A surface that sets acidic side chains beside exposed hydrophobic ones poses a double problem: a binder has to cover the greasy groups without leaving the charged ones stripped of water and short of partners. This site on a bacterial addiction module antidote protein of the HigA family is such a surface, and the binder is a helical minibinder of 63 residues. Every structure and outcome here is a prediction, with no experimental measurement behind it.

Target sequence: MSKLPNIHPGEILLEEFLKPMEISAYRLSKDIGIPQTRTSEILKYNRRITADTALRLSKYFGTTAKFWLGLQDDYDRGEDLVA

Starting binder: SERARRRARARYTLRHVERDLEDVYEELVRENGGDEAAAERLLRRMRPVFFAVVARLRAILAQ

Predicted complex (target, then binder):
């Protein structure tokens, strides 16, 4: 199997959390207190998840902040998915 | 293919979710005097979204 392209943490947030839970980008932005443009850019793979955003997501979804930062660290290092 | 990417994404996400749950579980066991049942109960209460994510991802990978 060939390796798949590096995965942005915004793809995980969108496809594995927001879509299955039917949470809009607008609702997420309002609920965690960040600008809608920042959320939109993350979900379009155009902005990294900062420590502040990771903390807000962790409180909202009941994760650790380390979970979101680890996804970002993987992306920053250029790690590919193995199919 | 989209199927291969969806499955690879599921495996990747599951690995990170499970590691996060394991780290928190181990801390909860220590905080509760080694009581694994109490730690698991607390973890499930604290992380309901993660447990729902795990169930969904495992179902995808079972197909």
């Amino acid at each position: 199997m060939s390796k798949l392209p590096n995965i942005h943490p915004g793809e995980i947030l969108l496809e594995e959390f927001l879509k299955p839970m039917e949470i809009s980008a607008y609702r997420l932005s309002k609920d965690i207190g960040i600008p809608q443009t920042r959320t939109s850019e993350i979900l379009k793979y155009n902005r990294r998840i900062t420590a502040d955003t990771a903390l807000r997501l962790s409180k909202y979804f009941g994760t650790t902040a380390k979970f979101w930062l680890g996804l970002q660290d993987d992306y920053d290092r250029g790690e590919d998915l193995v199919a | 293919s989209e199927r291969a990417r969806r499955r690879a994404r599921a495996r990747y996400t599951l690995r990170h979710v499970e590691r996060d749950l394991e780290d928190v579980y181990e801390e909860l066991v220590r905080e509760n005097g080694g009581d694994e049942a109490a730690a698991e109960r607390l973890l499930r209460r604290m992380r309901p979204v993660f447990f729902a994510v795990v169930a969904r991802l495992r179902a995808i990978l079972a197909q």

At the start, the binder's first helix sets R5 and R9 against target glutamates, and Y12 and H16 against hydrophobic residues around target D74. Its third helix lays V49, F50 and V53 on target F17, while binder R56 pairs with target E16. Changes are always to the binder, and each candidate is built on the running best, initially the starting design.

The first candidate combines H16K and M46R, and predicted binding deteriorates sharply. Binder H16 rests against target F67 and L71 and hydrogen-bonds to target D74, whereas binder M46, in the second helix, only grazes target G62. The variant cannot be placed reliably on the target. Losing the histidine ring is a plausible cause, but the two changes cannot be separated.

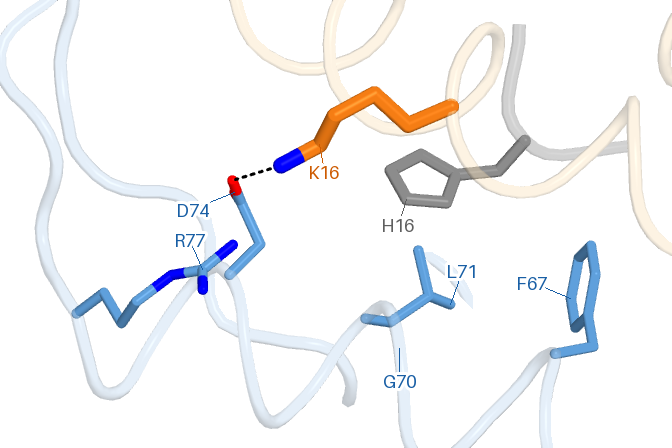
H16K beside target F67, G70, L71, D74 and R77, with the old side chain gray, the new one orange and target residues blue. Only one of the repeated predictions is pictured each time, with dashes for its possible hydrogen bonds; a bond that most other predictions lack is treated as absent in the text.

Relative to the running best, V53I probably binds about the same. Valine and isoleucine both lean on target F17 from the third helix, so the extra carbon seems to buy little, and binder R56 loses its packing against target E16. Valine stays.

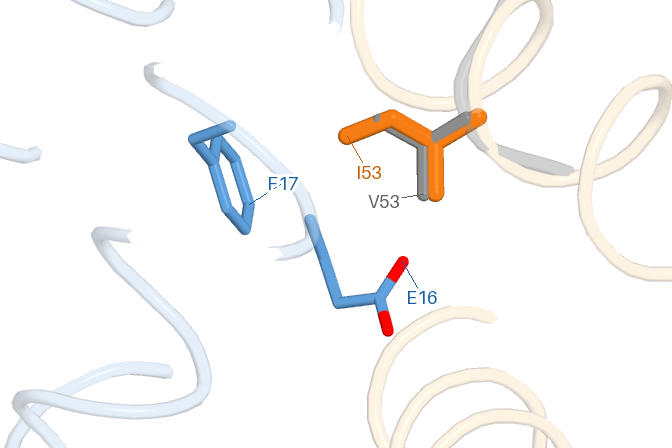
V53I with target E16 and F17.

The T13A variant is thought to be less able to bind the target. Threonine, in the first helix, sits against target E16, while alanine only skims target I12 and E16. Binder D20 gains contact with target F67, but that apparently does not make up for the looser fit.

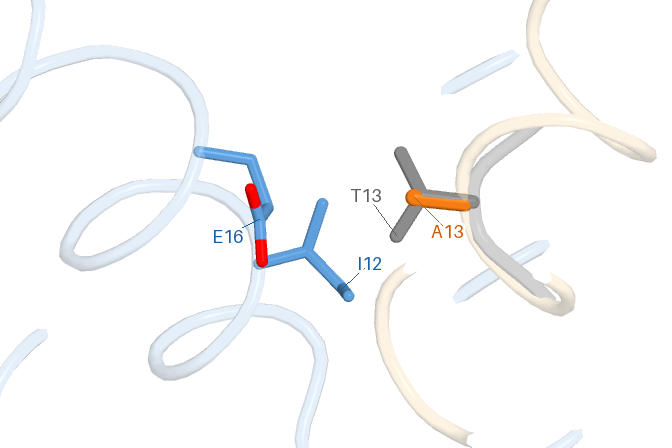
T13A with target I12 and E16.

As for R5H, it leaves predicted affinity about as it is. Near the start of the first helix, the arginine's salt bridge to target E11 becomes a histidine hydrogen bond, and binder D20 picks up target F67. A full positive charge seems dispensable here, but the change is not kept.

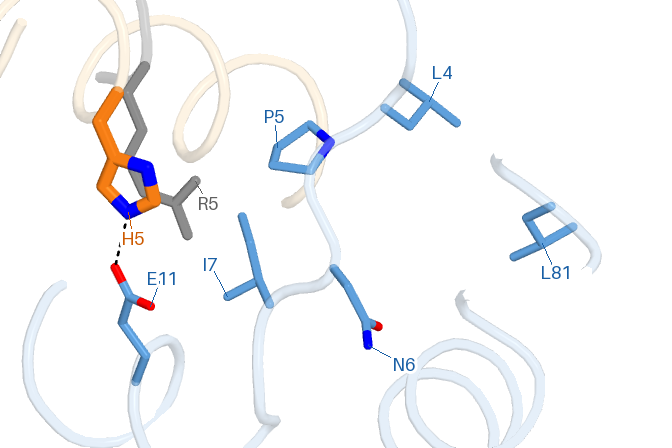
R5H among target L4, P5, N6, I7, E11 and L81.

H16R with R56L is likely a major setback. No dependable bound arrangement emerges, so only the old contacts can guide us. Arginine may fit poorly where binder H16 meets target F67, L71 and D74. Leucine cannot reproduce binder R56's salt bridge to target E16 or its hydrogen bond to that residue's backbone. Either change could be responsible.

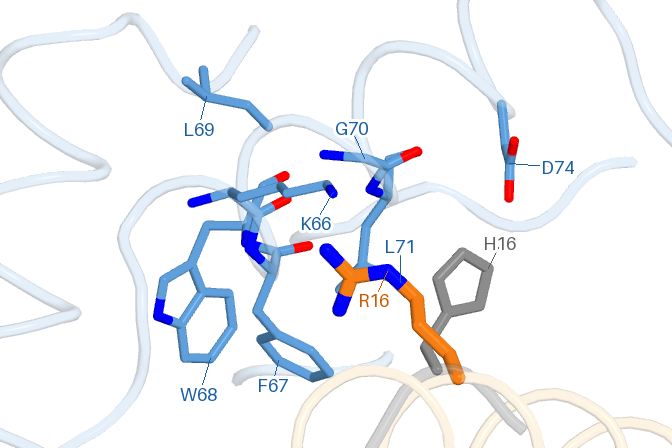
H16R, laid onto the earlier design's pose, near target F67, G70, L71 and D74.

Once T13M and D20K are made, the modelled interaction is severely undermined, and the binder has no convincing position on the target. Methionine adds length where binder T13 meets target E16, and lysine reverses the charge of binder D20, a hydrogen-bond partner of target T64. The blame cannot be divided between these first-helix changes.

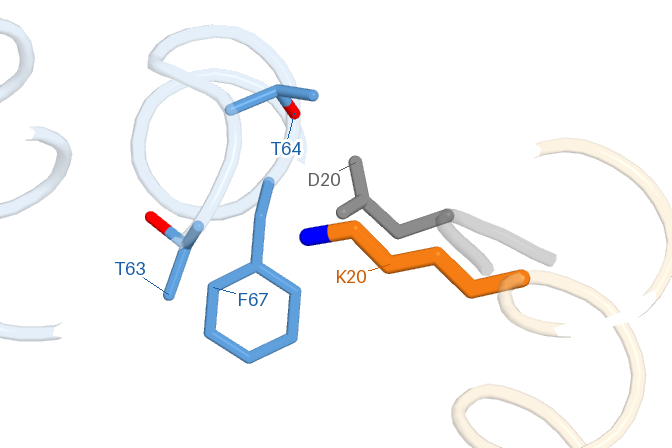
D20K, laid onto the earlier design's pose, with target T63, T64 and F67.

After R9H, computed binding deteriorates. Binder R9 stretches along target I7, E11, I12, E15 and E16, forming salt bridges to E11 and E16. Histidine reaches only target I7 and E11, hydrogen-bonding to the latter. It is probably too short, and too seldom charged, to serve this acidic patch as arginine does.

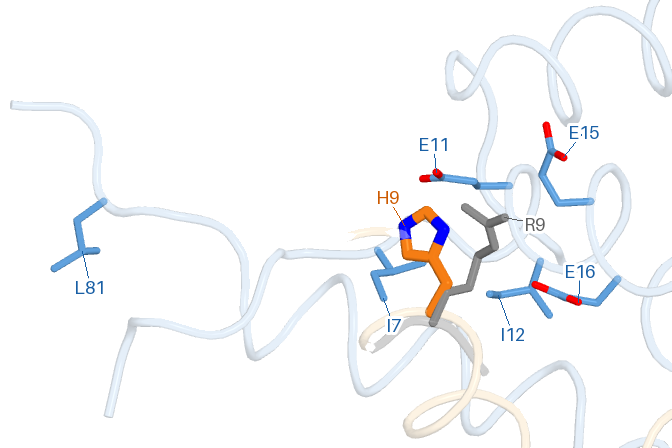
R9H with target I7, E11, I12, E15, E16 and L81.

Compared with the running best, T13I probably binds far worse. Isoleucine keeps the threonine's contact with target E16 and adds target I12 and F67. Other contacts appear too, although binder V49 leaves target F17. These contacts do not readily explain so large a drop, a reminder that touching more of the target need not mean fitting it better.

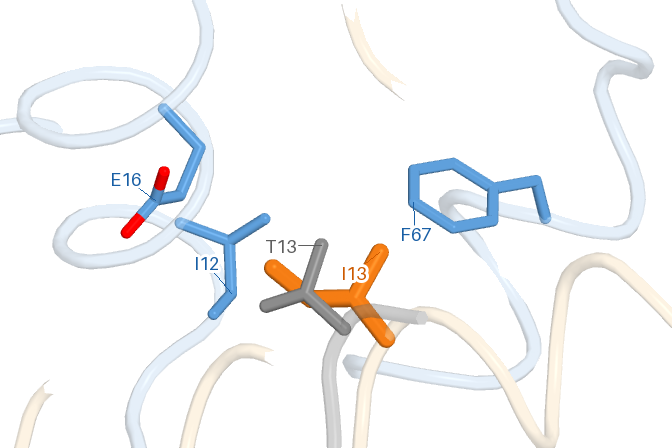
T13I with target I12, E16 and F67.

Y12S together with M46G is expected to leave the binder less able to hold the target. Binder Y12 covers target I7, I12, L71 and L81 and hydrogen-bonds to target D74; serine hardly reaches that patch. A new salt bridge from binder R15 to target D74 does not rescue the candidate. Glycine, which makes no lasting contact and tends to loosen helices, may also contribute.

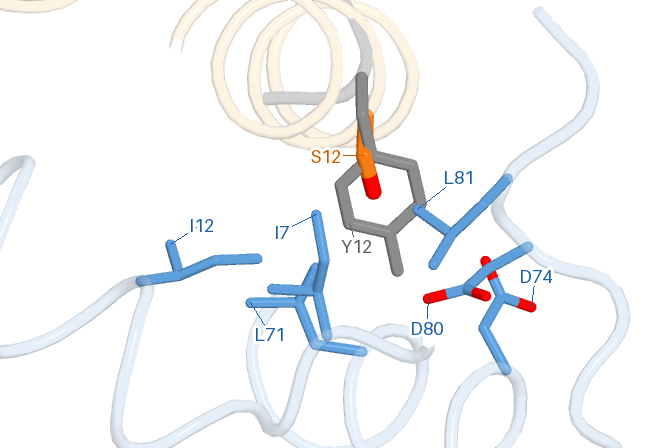
Y12S with target I7, I12, L71, D74, D80 and L81.

As for Y12V with V17M, the pair weakens predicted affinity. Valine only brushes the patch that tyrosine covers and has no hydroxyl for target D74. Methionine at binder position 17 keeps the contact with target F67, but binder V49 and F50 both lose target F17. Changes on one helix can thus disturb another, though neither is tested alone here.

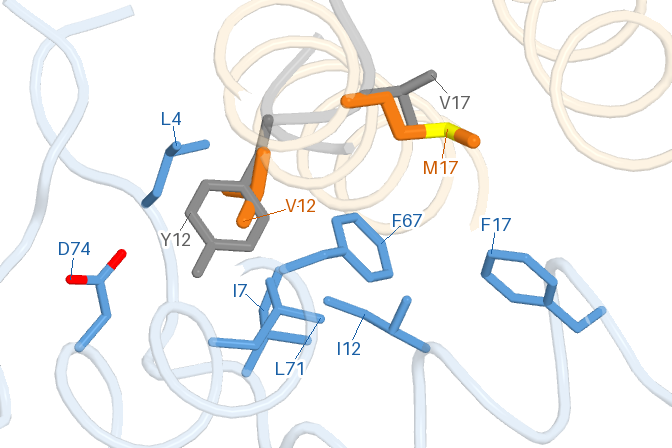
Y12V and V17M with target L4, I7, I12, F17, F67, L71 and D74.

R5H with Y25R is likely an improvement. Histidine again trades the salt bridge to target E11 for a hydrogen bond, and now also nestles against target P5 and E11. Binder position 25, in the first helix, has no persistent target contact before or after. Since R5H alone is neutral, Y25R or the combination seems to matter, for reasons the contacts do not reveal. Both changes enter the running best.

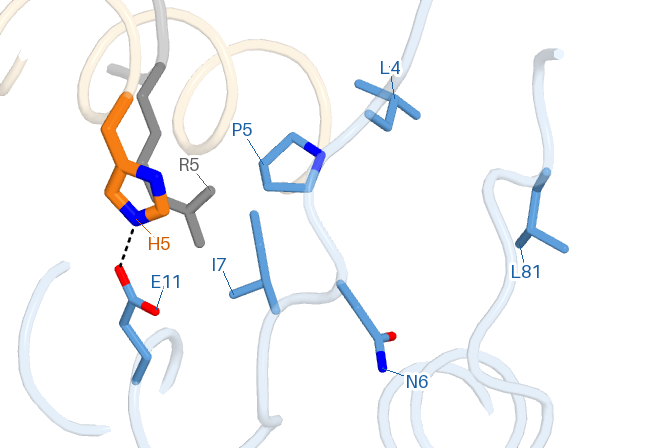
R5H with target L4, P5, N6, I7, E11 and L81.

Once R47M is made, the modelled interaction is strengthened. In the loop before the third helix, arginine touches target G62 and T63 and hydrogen-bonds to the G62 backbone. Methionine keeps only the T63 contact, while binder D20 gains a hydrogen bond to the backbone of target F67. Perhaps an uncharged side chain costs less to pull out of water here. The running best now includes M47.

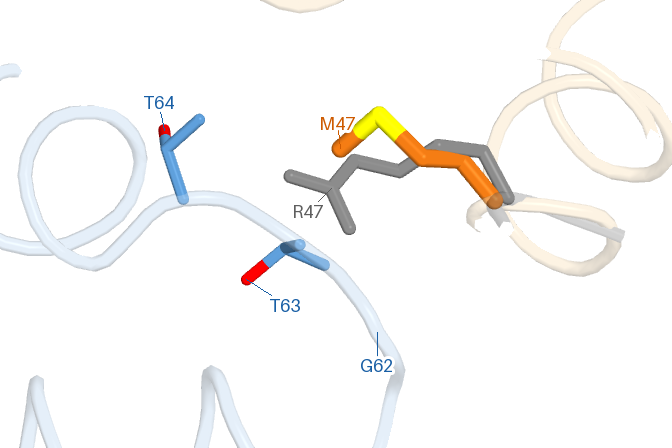
R47M with target G62, T63 and T64.

Predicted binding after T13N deteriorates greatly. Asparagine lies against target I12 instead of E16, and the binder shifts on the target. Binder R9 and R56 lose their packing against target E16, as binder Y12 does against target D74. The threonine's small shape may help seat its neighbors.

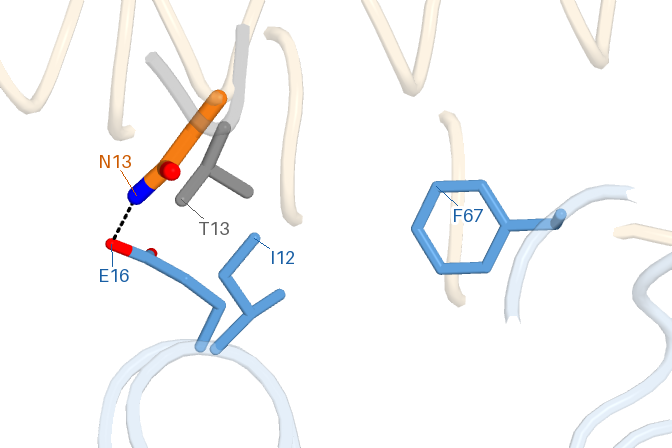
T13N with target I12, E16 and F67.

Relative to the running best, R9K probably binds far worse, and no trustworthy complex results. Lysine retains the charge but lacks arginine's flat guanidinium group, which offers hydrogen bonds in several directions. Bridging target E11 and E16 therefore appears to take that geometry as well as a positive charge.

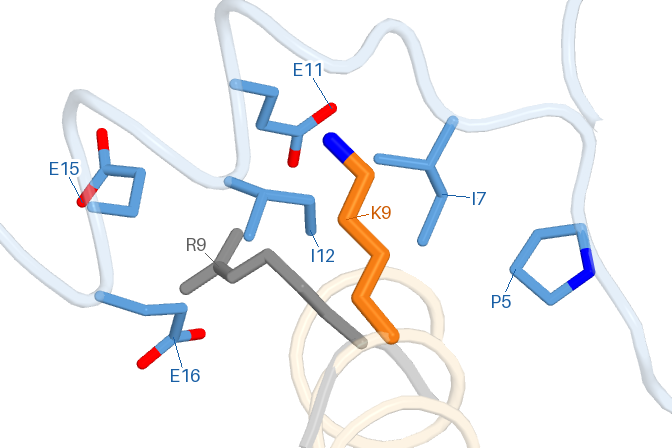
R9K, laid onto the earlier design's pose, with target P5, I7, E11, I12, E15 and E16.

The candidate carrying Y12I and V49W is thought to be much less able to bind. Of the tyrosine's partners, isoleucine keeps only target I7. Tryptophan, despite its size, touches only target M21, where valine also reaches target F17 and F61. Both helices lose hydrophobic contacts, so either change could account for the result.

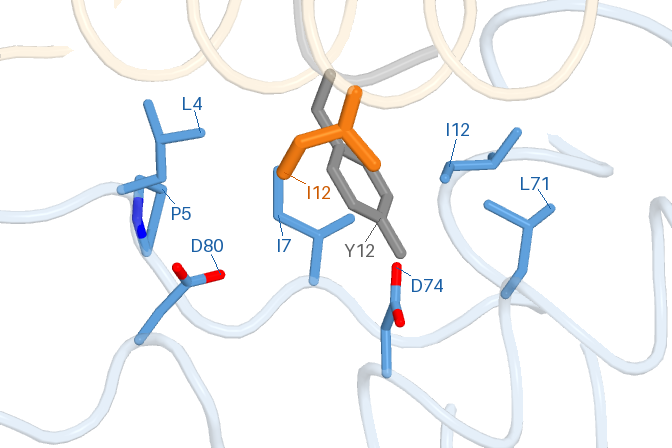
Y12I with target L4, P5, I7, I12, L71, D74 and D80.

As for L57F, it greatly weakens computed affinity. Leucine, in the third helix, scarcely meets target E16, whereas phenylalanine presses against it. The ring might crowd a carboxylate that binder R9 and R56 both engage, but their salt bridges persist, so the cause is uncertain.

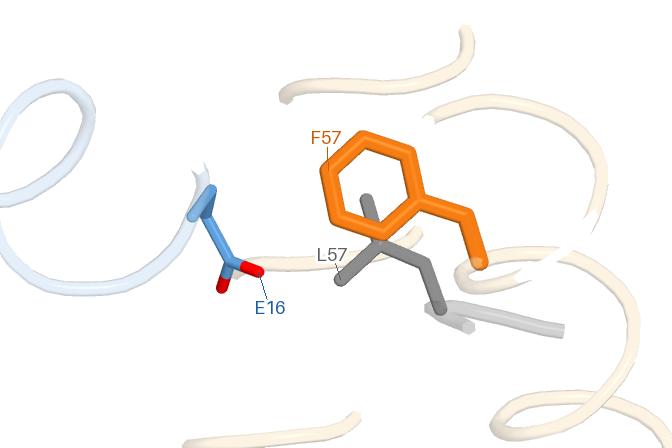
L57F with target E16.

M47H is likely a setback. Histidine keeps the methionine's contact with target T63 and restores the hydrogen bond to the backbone of target G62. Arginine and histidine both make that bond and both fare worse than methionine, which suggests it does not repay the cost of taking a polar group out of water.

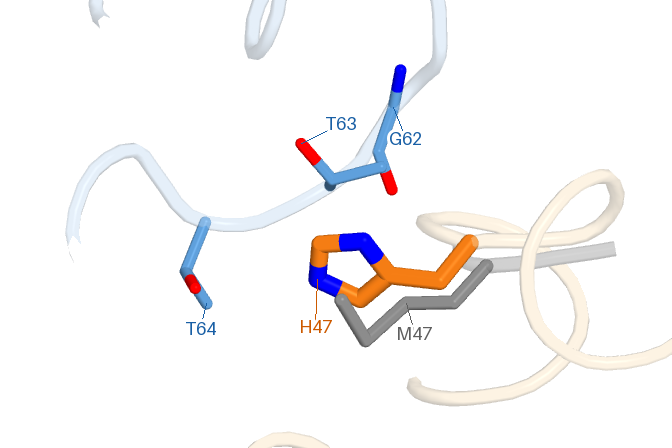
M47H with target G62, T63 and T64.

Once R9N and R56K are made, the predicted interaction is badly undermined, with no clear way for the binder to dock. Both original arginines form salt bridges to target E16. Asparagine is short and neutral, and lysine has fewer hydrogen-bonding options. The other results at binder position 9 make R9N suspect, but the share of R56K is unknown.

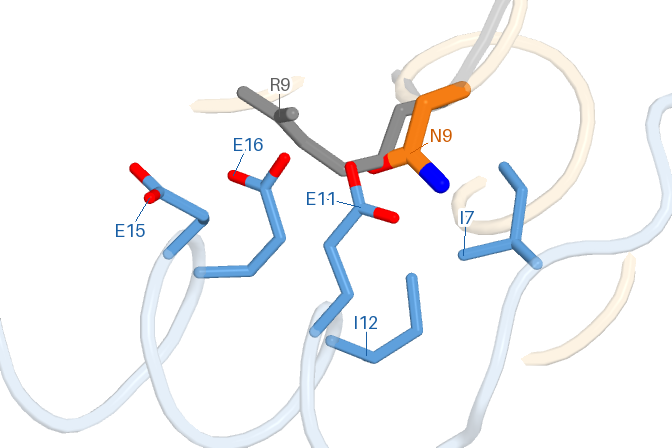
R9N, laid onto the earlier design's pose, with target I7, E11, I12, E15 and E16.

After F50L, predicted binding improves. Leucine, in the third helix, keeps the phenylalanine's contacts with target F17 and T63 but gives up target F67. Binder D20 moves its backbone hydrogen bond from target F67 to target T64. The smaller side chain may let the binder settle more comfortably against this target loop, and the change is kept.

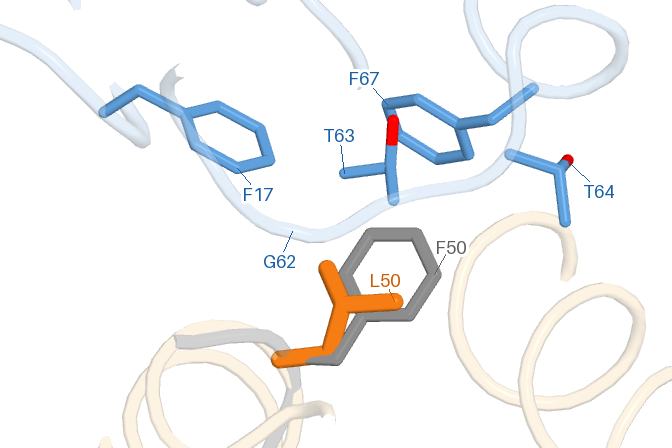
F50L with target F17, G62, T63, T64 and F67.

The best design overall carries R5H, Y25R, R47M and F50L, and is predicted to bind far better than the start.

Final binder: SERAHRRARARYTLRHVERDLEDVREELVRENGGDEAAAERLLRRMMPVLFAVVARLRAILAQ

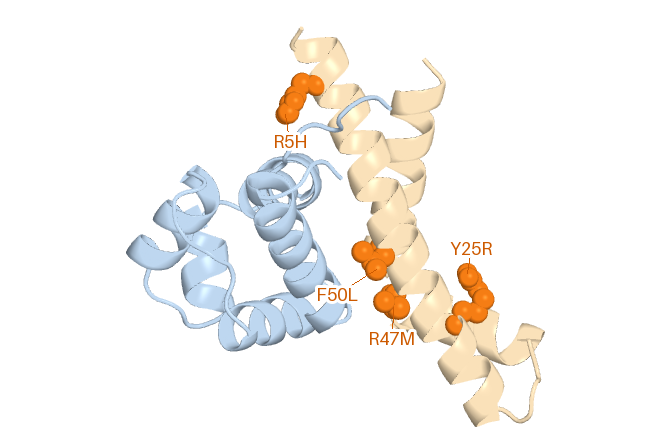
The whole final complex, with the target pale blue, the binder pale orange and side chains that differ from the start as orange spheres.

The predictions favor a binder whose first helix does polar and hydrophobic work together. Binder R9 spans target E11 and E16, while the rings of binder Y12 and H16 cover the patch around target L71 and hydrogen-bond to target D74. Binder D20 holds target T64, and binder R56 engages target E16 from the third helix. The case for arginine is direct at position 9; positions 12, 16, 20 and 56 are only altered in pairs, so their roles are less certain. Binder position 13 prefers threonine to alanine, isoleucine or asparagine, whereas position 5 accepts histidine or arginine, and the favored design pairs that histidine with R25 outside the interface.

Around target F17, M21 and T63, the predictions favor moderately sized nonpolar side chains on the binder: methionine at 47, valine at 49, leucine at 50, and valine or isoleucine at 53. They argue against phenylalanine at 57, against treating lysine as a stand-in for arginine at 9, and against choosing a polar residue at 47 simply because it adds a hydrogen bond.